# Binding Bacterial Dihydrofolate Reductase: A Nanobody, Mutation by Mutation

Our target is dihydrofolate reductase from an uncultured bacterium, an enzyme that reduces dihydrofolate to tetrahydrofolate. Every structure and every binding effect described here is a computer prediction; nothing has been measured at the bench.

Target sequence: MIAIVVAMDKNRAIGAENKIPWRIKSDLIRLSRLTRGNVVILGRKSFDSMVWYYDKSGKRMPGAQYIVVTRNSAYKPARDNAQVAHSVQGAIALAQSLGSTICVIGGGSIFDATLPYADVIYLTEVQTSIKDEVDAYFPELDPTEWREVSREHHRKNEQDQYDTEEIVLERV

The site is a patchwork. Its helices offer Gln89, Ile92, Ala93, Gln96, Pro116 and Tyr117, a partly greasy surface. Strands and loops add Met1, Ile2 and a charged stretch: Asp119, Glu145 and Glu170 are acidic, while Arg147 and Arg171 are basic. Val172 ends the chain.

The binder is a nanobody, a single antibody domain that reaches its target mainly through three variable loops, CDR1 to CDR3. Numbering runs sequentially along each chain, not by an antibody scheme.

Starting binder sequence: EVQLVESGGGLVQAGESLRLSCAASGSLIGLLAMGWYRQPPGKQREGVAAIRNDGSLVYAESVKGRFAISKANAKNTVYLQMNSLRPEDTAVYYCKVRTIPGTYWGQGTQVTVSS

## Leu31Trp/Arg52Leu/Asn53Ser

We begin with one mutation in CDR1 and two in CDR2. In the starting design, binder Leu31 and Asn53 only graze target Gln96. Arg52 does more: it lies against Asp119 and forms a salt bridge with Glu170.

The variant scores far below the starting design, which remains the best design so far. The model finds no reliable placement for it, so there are no new contacts to read. Leucine carries no charge, so losing the salt bridge is a likely contributor, though three mutations arrive together.

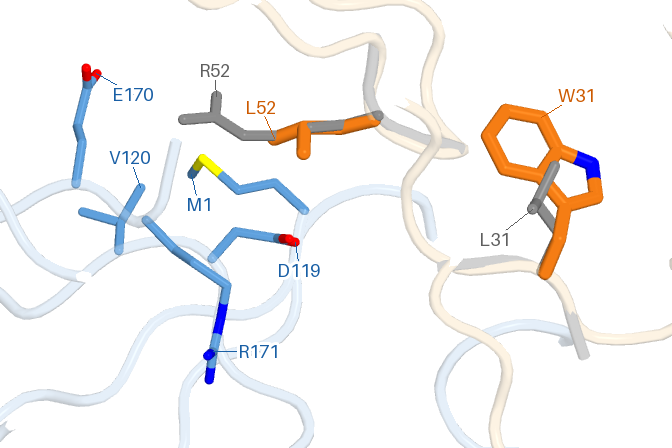
Close-up of Arg52Leu and Leu31Trp laid onto the earlier design's pose, with old side chains gray, new ones orange, and target residues Met1, Asp119, Val120, Glu170 and Arg171 blue. The close-ups each come from a single predicted structure, whose polar contacts are dashed; the discussion ignores those that don't recur across predictions.

## Asp54Gly/Pro101Leu

Asp54, in CDR2, touches target Met1, and its side chain hydrogen-bonds to that residue's backbone. Pro101, in CDR3, has no steady contact with the target.

Predicted affinity decreases, plainly but not drastically, and the starting design stays in front. Here the pose survives. Gly54 has no steady contact, and Leu101 finds none either. Asn53 gains a backbone-to-backbone hydrogen bond with Met1, while Ile100 loses its contact with Ala93. Glycine has no side chain to replace aspartate's, which probably accounts for part of the drop.

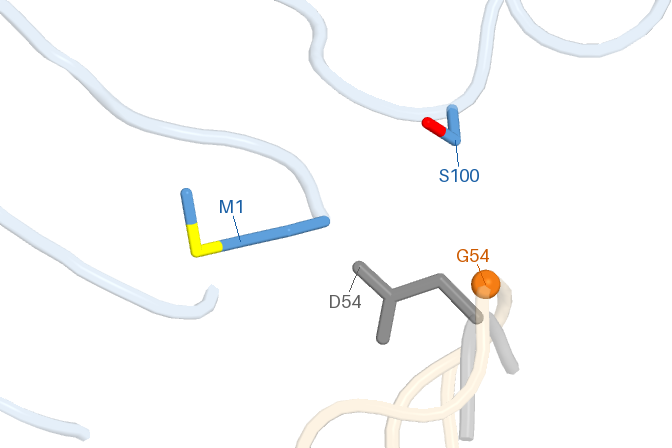
Close-up of Asp54Gly with target residues Met1 and Ser100.

## Leu31Pro/Leu32Trp/Val58Phe

Leu31 grazes Gln96, its CDR1 neighbor Leu32 sits against Tyr117, and Val58 in CDR2 rests on Val172, all on the target.

This variant is predicted to bind much worse than the best design so far, still the start. No trustworthy pose emerges. Tryptophan and phenylalanine are both bulkier than the residues they replace, so crowding is a reasonable suspicion, but the combination can't tell us where.

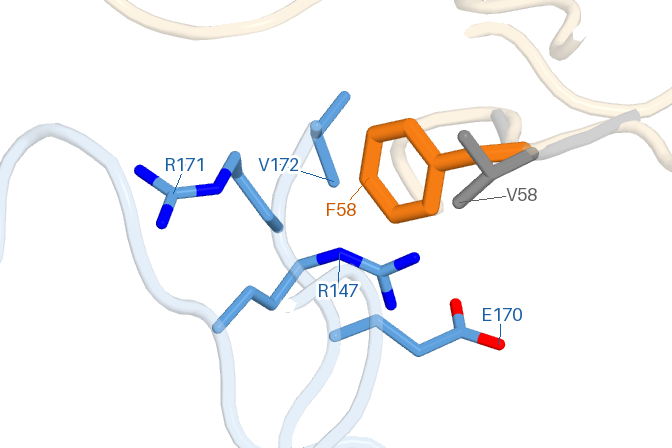
Close-up of Val58Phe laid onto the earlier design's pose, with target residues Arg147, Glu170, Arg171 and Val172.

## Val58Lys/Arg98Met/Ile100Tyr

Val58 rests on target Val172. In CDR3, Arg98 pairs with Asp119, hydrogen-bonds to the backbone of Pro116, and lies against Arg171 despite the like charge. Ile100 nestles among Gln89, Ile92, Ala93 and Tyr117.

The predicted effect is strongly negative, and the start keeps its place. The model can't settle the complex. Methionine is uncharged and can't replace the salt bridge to Asp119, one plausible cost among three simultaneous changes.

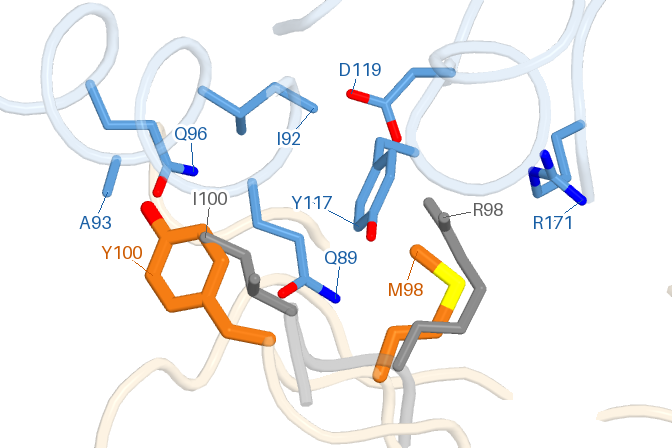
Close-up of Ile100Tyr and Arg98Met laid onto the earlier design's pose, with target residues Gln89, Ile92, Ala93, Gln96, Tyr117, Asp119 and Arg171.

## Leu32Phe/Arg52Trp

Leu32 contacts target Tyr117, and Arg52 bridges to Glu170 while touching Asp119. Both positions now receive aromatic side chains.

Far below the best design so far: that is where this variant scores, so the start carries on unchanged. Its placement is too uncertain to interpret. Tryptophan brings size but no positive charge for the target's acids, which may matter here.

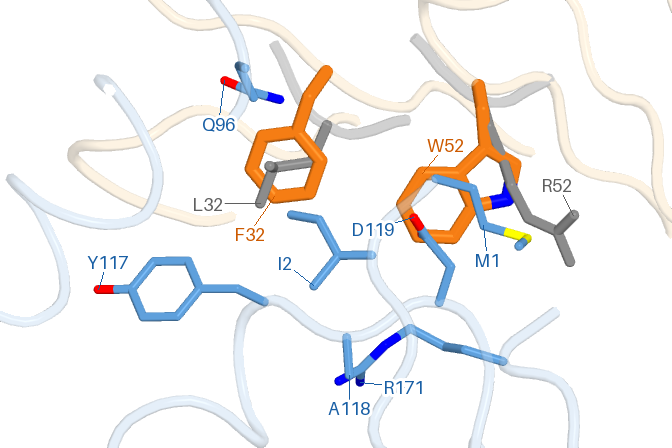
Close-up of Arg52Trp and Leu32Phe laid onto the earlier design's pose, with target residues Met1, Ile2, Gln96, Tyr117, Ala118, Asp119 and Arg171.

## Arg52Asn/Asn53Ser

Two neighbors in CDR2 change. Arg52 holds its salt bridge to Glu170 and its contact with Asp119; Asn53 makes only slight contact with Gln96.

Predicted affinity decreases sharply, leaving the start as the best design so far. Again no dependable pose appears. Asparagine is polar, but it is neutral and shorter than arginine, so polarity alone probably doesn't compensate.

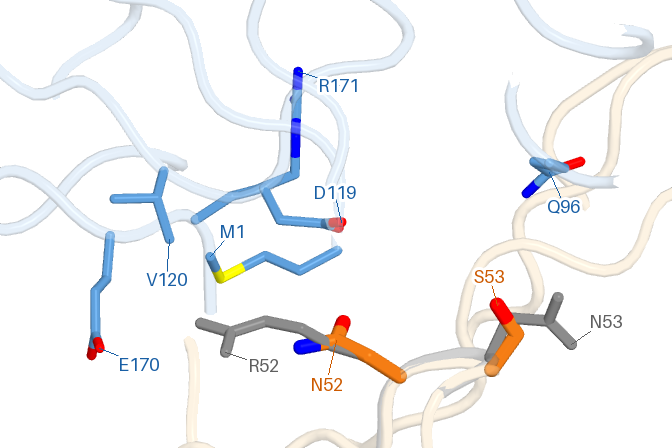
Close-up of Arg52Asn and Asn53Ser laid onto the earlier design's pose, with target residues Met1, Gln96, Asp119, Val120, Glu170 and Arg171.

## Arg52Leu/Tyr59Gly

Arg52 has the same acidic partners as before. Tyr59, also in CDR2, hydrogen-bonds to target Arg147 through its backbone, not its side chain.

The variant is predicted to bind far worse, and the start is retained. With no credible pose, we can't say what happens to the Tyr59 bond. The missing charge at position 52 is again a likely factor; the share due to glycine is unknown.

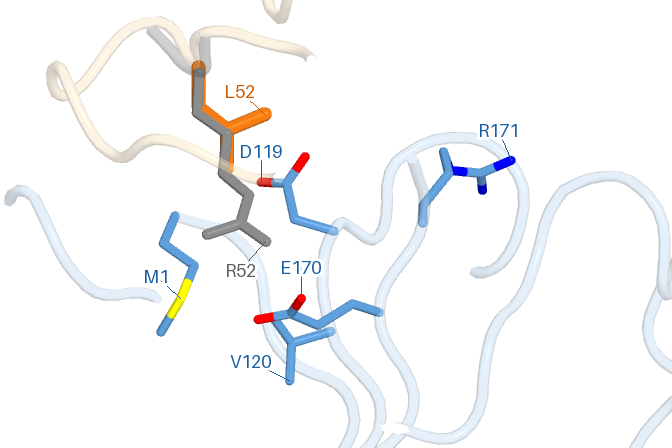
Close-up of Arg52Leu laid onto the earlier design's pose, with target residues Met1, Asp119, Val120, Glu170 and Arg171.

## Ile29Pro/Leu32Ile/Leu57Ile

Ile29 in CDR1 and Leu57 in CDR2 have no steady target contact. Leu32 sits against Tyr117.

This variant scores above the start and becomes the best design so far, so all three mutations carry forward. Ile32 keeps Tyr117 and adds Ile2, while Pro29 and Ile57 still touch nothing steadily. Isoleucine matches leucine in size and greasiness, which suits these neighbors, but the contacts don't show how much each mutation contributes.

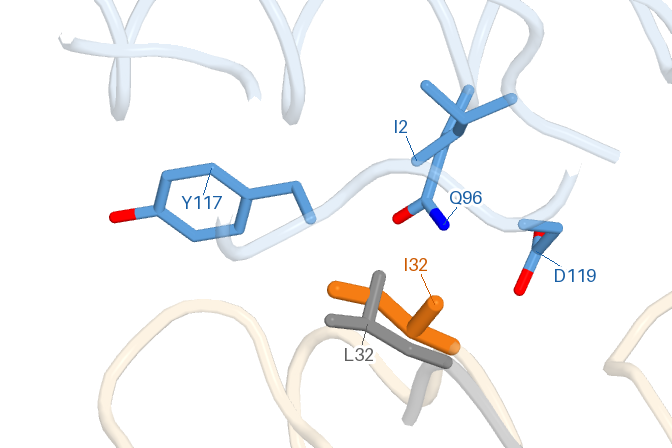
Close-up of Leu32Ile with target residues Ile2, Gln96, Tyr117 and Asp119.

## Asp54Met/Val58Tyr/Thr99Ala

In the new best design, Asp54 touches Met1, Val58 reaches both Glu170 and Val172, and Thr99 in CDR3 brushes Tyr117.

The predicted effect is strongly negative, and the best design so far doesn't change. The model offers no firm placement. Tyrosine is much larger than valine, so a poor fit at position 58 is possible; methionine also removes the negative charge at 54.

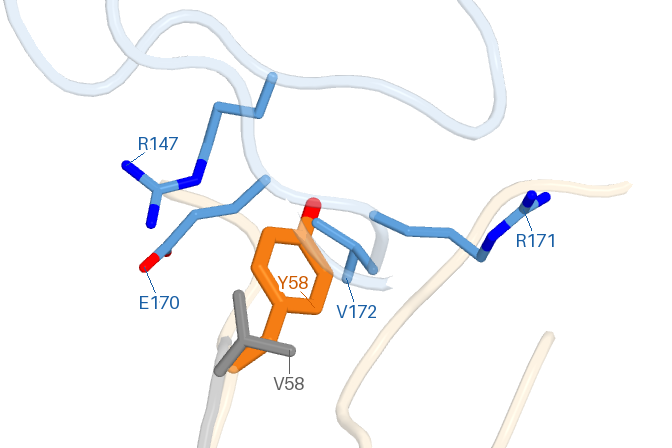
Close-up of Val58Tyr laid onto the earlier design's pose, with target residues Arg147, Glu170, Arg171 and Val172.

## Arg52Val/Lys96Asn/Arg98Lys

Three basic residues change at once. Arg52 pairs with Glu170, Lys96 in CDR3 pairs with Glu145, and Arg98 pairs with Asp119 while bonding to the backbone of Pro116.

Predicted affinity falls steeply, and the Ile32 design stays on top. No usable pose results. Valine and asparagine together remove two positive charges that face target acids, a likely reason. Lys98 keeps its charge, so its own effect stays open.

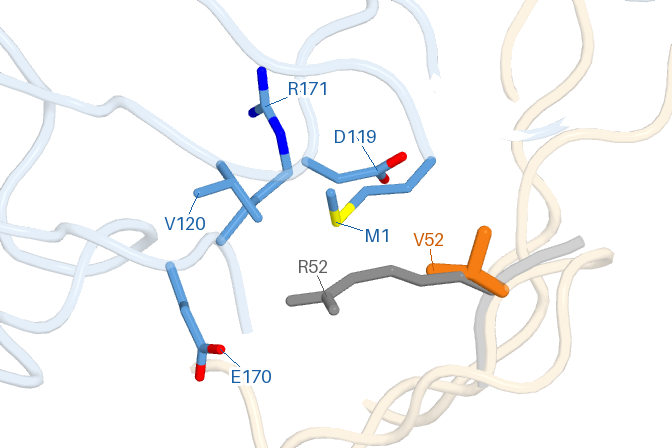
Close-up of Arg52Val laid onto the earlier design's pose, with target residues Met1, Asp119, Val120, Glu170 and Arg171.

## Arg52His/Ile100Tyr

Arg52 keeps its acidic partners, and Ile100 lies against Gln89, Ile92 and Ala93.

The variant scores far below the best design so far, which stands. Its pose is unresolved. Histidine is mostly uncharged at neutral pH, so it is probably a weak stand-in for arginine; tyrosine's added bulk and polarity may also suit the greasy patch poorly.

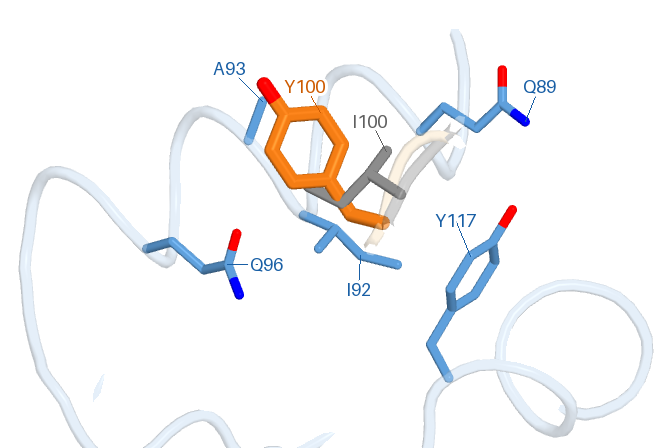
Close-up of Ile100Tyr with target residues Gln89, Ile92, Ala93, Gln96 and Tyr117.

## Gly30Gln/Arg98Trp

Gly30, in CDR1, lightly meets Gln96. Arg98 has its salt bridge to Asp119, its bond to the Pro116 backbone, and its contact with Arg171.

This one is predicted to bind much worse, so neither mutation is kept. The model reaches no clear arrangement. Tryptophan can't form arginine's salt bridge, a likely loss, though glutamine's larger side chain at position 30 may contribute.

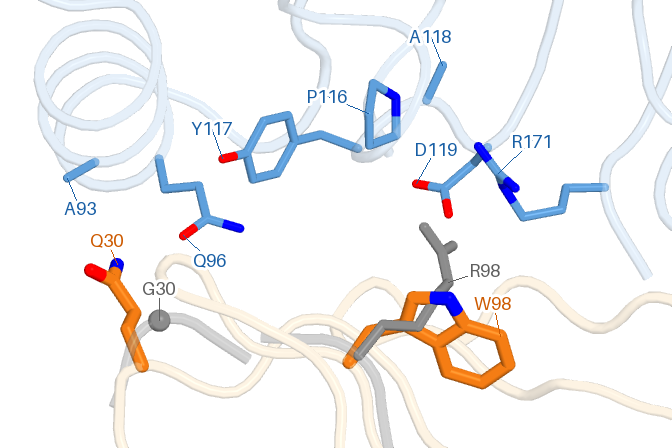
Close-up of Arg98Trp and Gly30Gln laid onto the earlier design's pose, with target residues Ala93, Gln96, Pro116, Tyr117, Ala118, Asp119 and Arg171.

## Arg52Gln/Asn53Thr/Tyr59Phe

All three mutations fall in CDR2. Arg52 pairs with Glu170, Asn53 skims Gln96, and the Tyr59 backbone bonds to Arg147.

The predicted effect is strongly negative, with the best design so far unmoved. Nothing reliable can be said about new contacts. Glutamine is long and polar but neutral, which again points, tentatively, to charge at position 52.

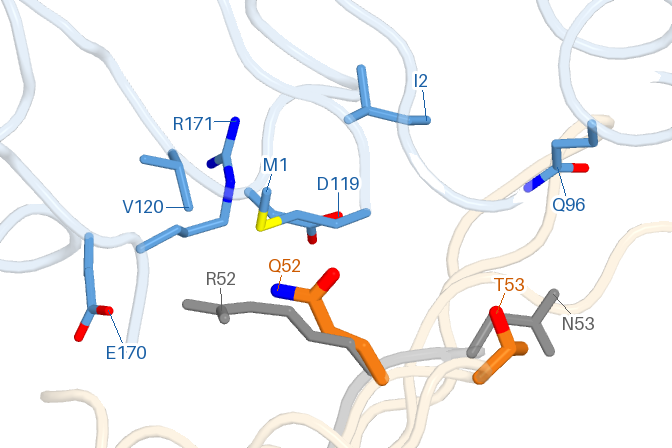
Close-up of Arg52Gln and Asn53Thr laid onto the earlier design's pose, with target residues Met1, Ile2, Gln96, Asp119, Val120, Glu170 and Arg171.

## Leu31Phe/Arg52Asn/Asp54Glu

Leu31 now hydrogen-bonds to Gln96 through its backbone. Arg52 has its usual acidic partners, and Asp54 touches Met1.

The variant scores far below the best design so far, and none of its mutations is adopted. The pose can't be trusted. Glutamate preserves aspartate's charge, whereas asparagine gives up arginine's, making position 52 the likelier weak point, though not a proven one.

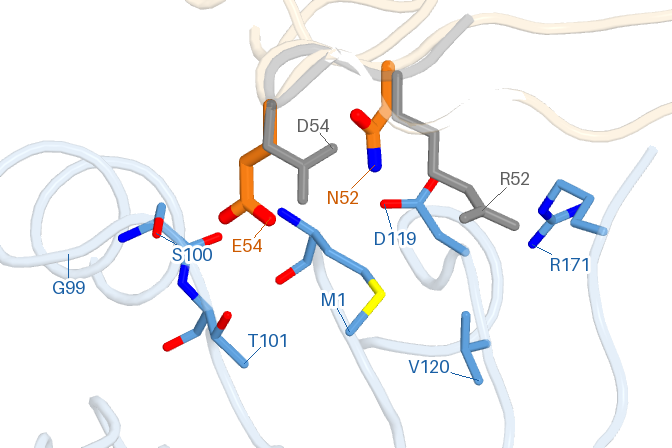
Close-up of Arg52Asn and Asp54Glu laid onto the earlier design's pose, with target residues Met1, Gly99, Ser100, Thr101, Asp119, Val120 and Arg171.

## Asp54Glu/Lys96Arg

Asp54 touches Met1, and Lys96 holds a salt bridge with Glu145. Both mutations keep the charge of the original residue.

Predicted affinity increases, and this variant becomes the best design so far, with both mutations carried forward. Glu54 hydrogen-bonds to the backbone of Met1 and also reaches Ser100. Arg96 keeps Glu145 and adds a bond to the backbone of Val172, although it comes near the like-charged Arg171. Elsewhere, Arg52 gains contact with Met1, and Arg98 bonds to the backbone of Ala118. Longer or larger side chains with unchanged charge plausibly explain the added reach.

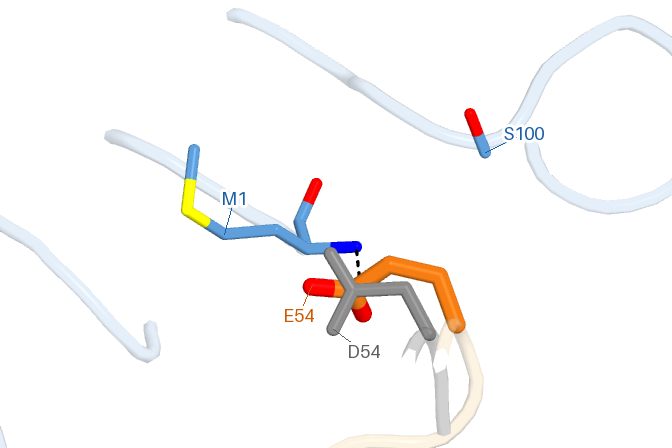
Close-up of Asp54Glu with target residues Met1 and Ser100.

## Leu31Val/Arg52Ser

Leu31 bonds to Gln96 through its backbone. Arg52 touches Met1 and Asp119 and pairs with Glu170.

The variant is predicted to bind far worse, so the Glu54 and Arg96 design holds its lead. No convincing pose comes out. Serine is small and neutral, and it can't supply arginine's salt bridge, the likeliest loss we can name.

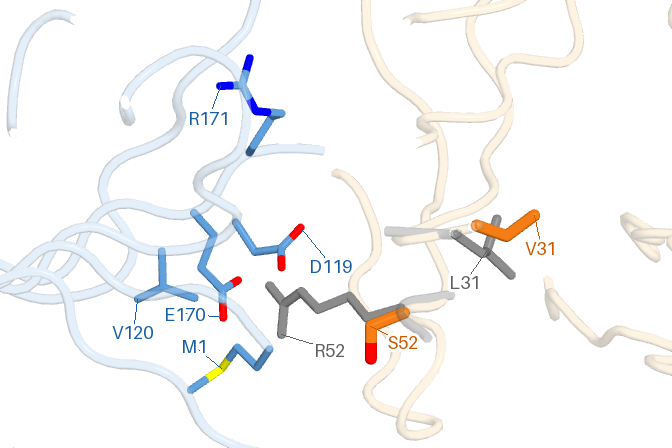
Close-up of Arg52Ser and Leu31Val laid onto the earlier design's pose, with target residues Met1, Asp119, Val120, Glu170 and Arg171.

## Asn53Arg/Val58Thr

Asn53 barely meets Gln96, while Val58 lies against Glu170 and Val172. Both are in CDR2.

The predicted effect is positive, and both mutations join the best design so far. Arg53 makes fuller contact with Gln96. Thr58 keeps both of valine's neighbors and adds a hydrogen bond to Glu170. Nearby, Ala50 meets Val172, Glu61 forms a salt bridge with Arg147, and Arg98 bonds to the Pro116 backbone, while the Tyr59 backbone bond to Arg147 disappears. Threonine is close to valine in size but has a hydroxyl, which likely suits this mixed pocket.

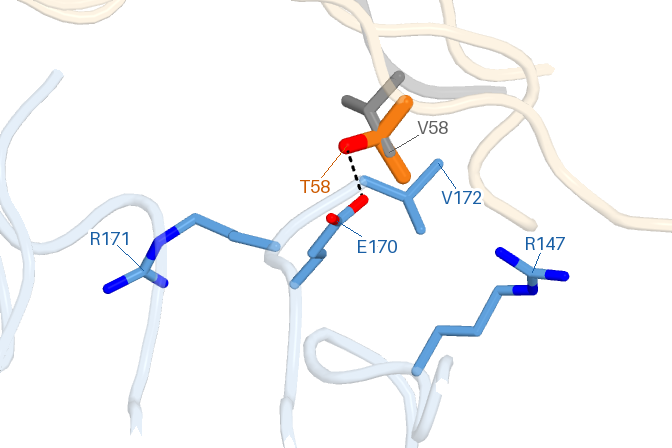
Close-up of Val58Thr with target residues Arg147, Glu170, Arg171 and Val172.

## The Design We End With

This last variant is the best overall, and it is predicted to bind far better than the start. It carries Ile29Pro, Leu32Ile, Asn53Arg, Asp54Glu, Leu57Ile, Val58Thr and Lys96Arg.

Final binder sequence: EVQLVESGGGLVQAGESLRLSCAASGSLPGLIAMGWYRQPPGKQREGVAAIRREGSITYAESVKGRFAISKANAKNTVYLQMNSLRPEDTAVYYCRVRTIPGTYWGQGTQVTVSS

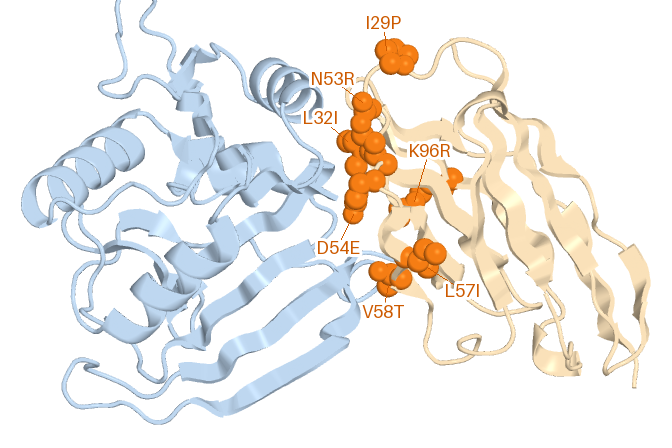
The whole final complex, with the target pale blue, the binder pale orange, and the side chains that differ from the start shown as orange spheres.

## What This Target Wants from a Binder

The predictions favor positive charge facing the target's acids. Arg52 meets Glu170 and Asp119, Arg96 meets Glu145, and Arg98 meets Asp119. Every variant that replaces Arg52 falls far behind, whether the newcomer is greasy, aromatic or polar, though always alongside another mutation. Losing arginine at position 98 also coincides with large drops, but even the lysine version arrives in mixed company.

At position 54, the predictions favor an acidic side chain that can reach the backbone of Met1. Glutamate does well beside Arg96 but appears in a failing combination with Asn52, so context matters. Glycine and methionine both accompany losses.

Position 32 favors a mid-sized greasy residue against Ile2 and Tyr117: isoleucine appears in a gain, phenylalanine and tryptophan in large losses. Position 58 favors something compact, with threonine ahead of valine in its pairing with Arg53, and phenylalanine, tyrosine and lysine all in failing variants. Ile100 belongs with Gln89, Ile92 and Ala93, and tyrosine there accompanies two steep drops.

So the advice is to keep the charges matched, the greasy contacts modest in size, and the bulky aromatics away from positions 32, 58 and 100. Because these mutations always travel in company, the next useful step is to test them one at a time.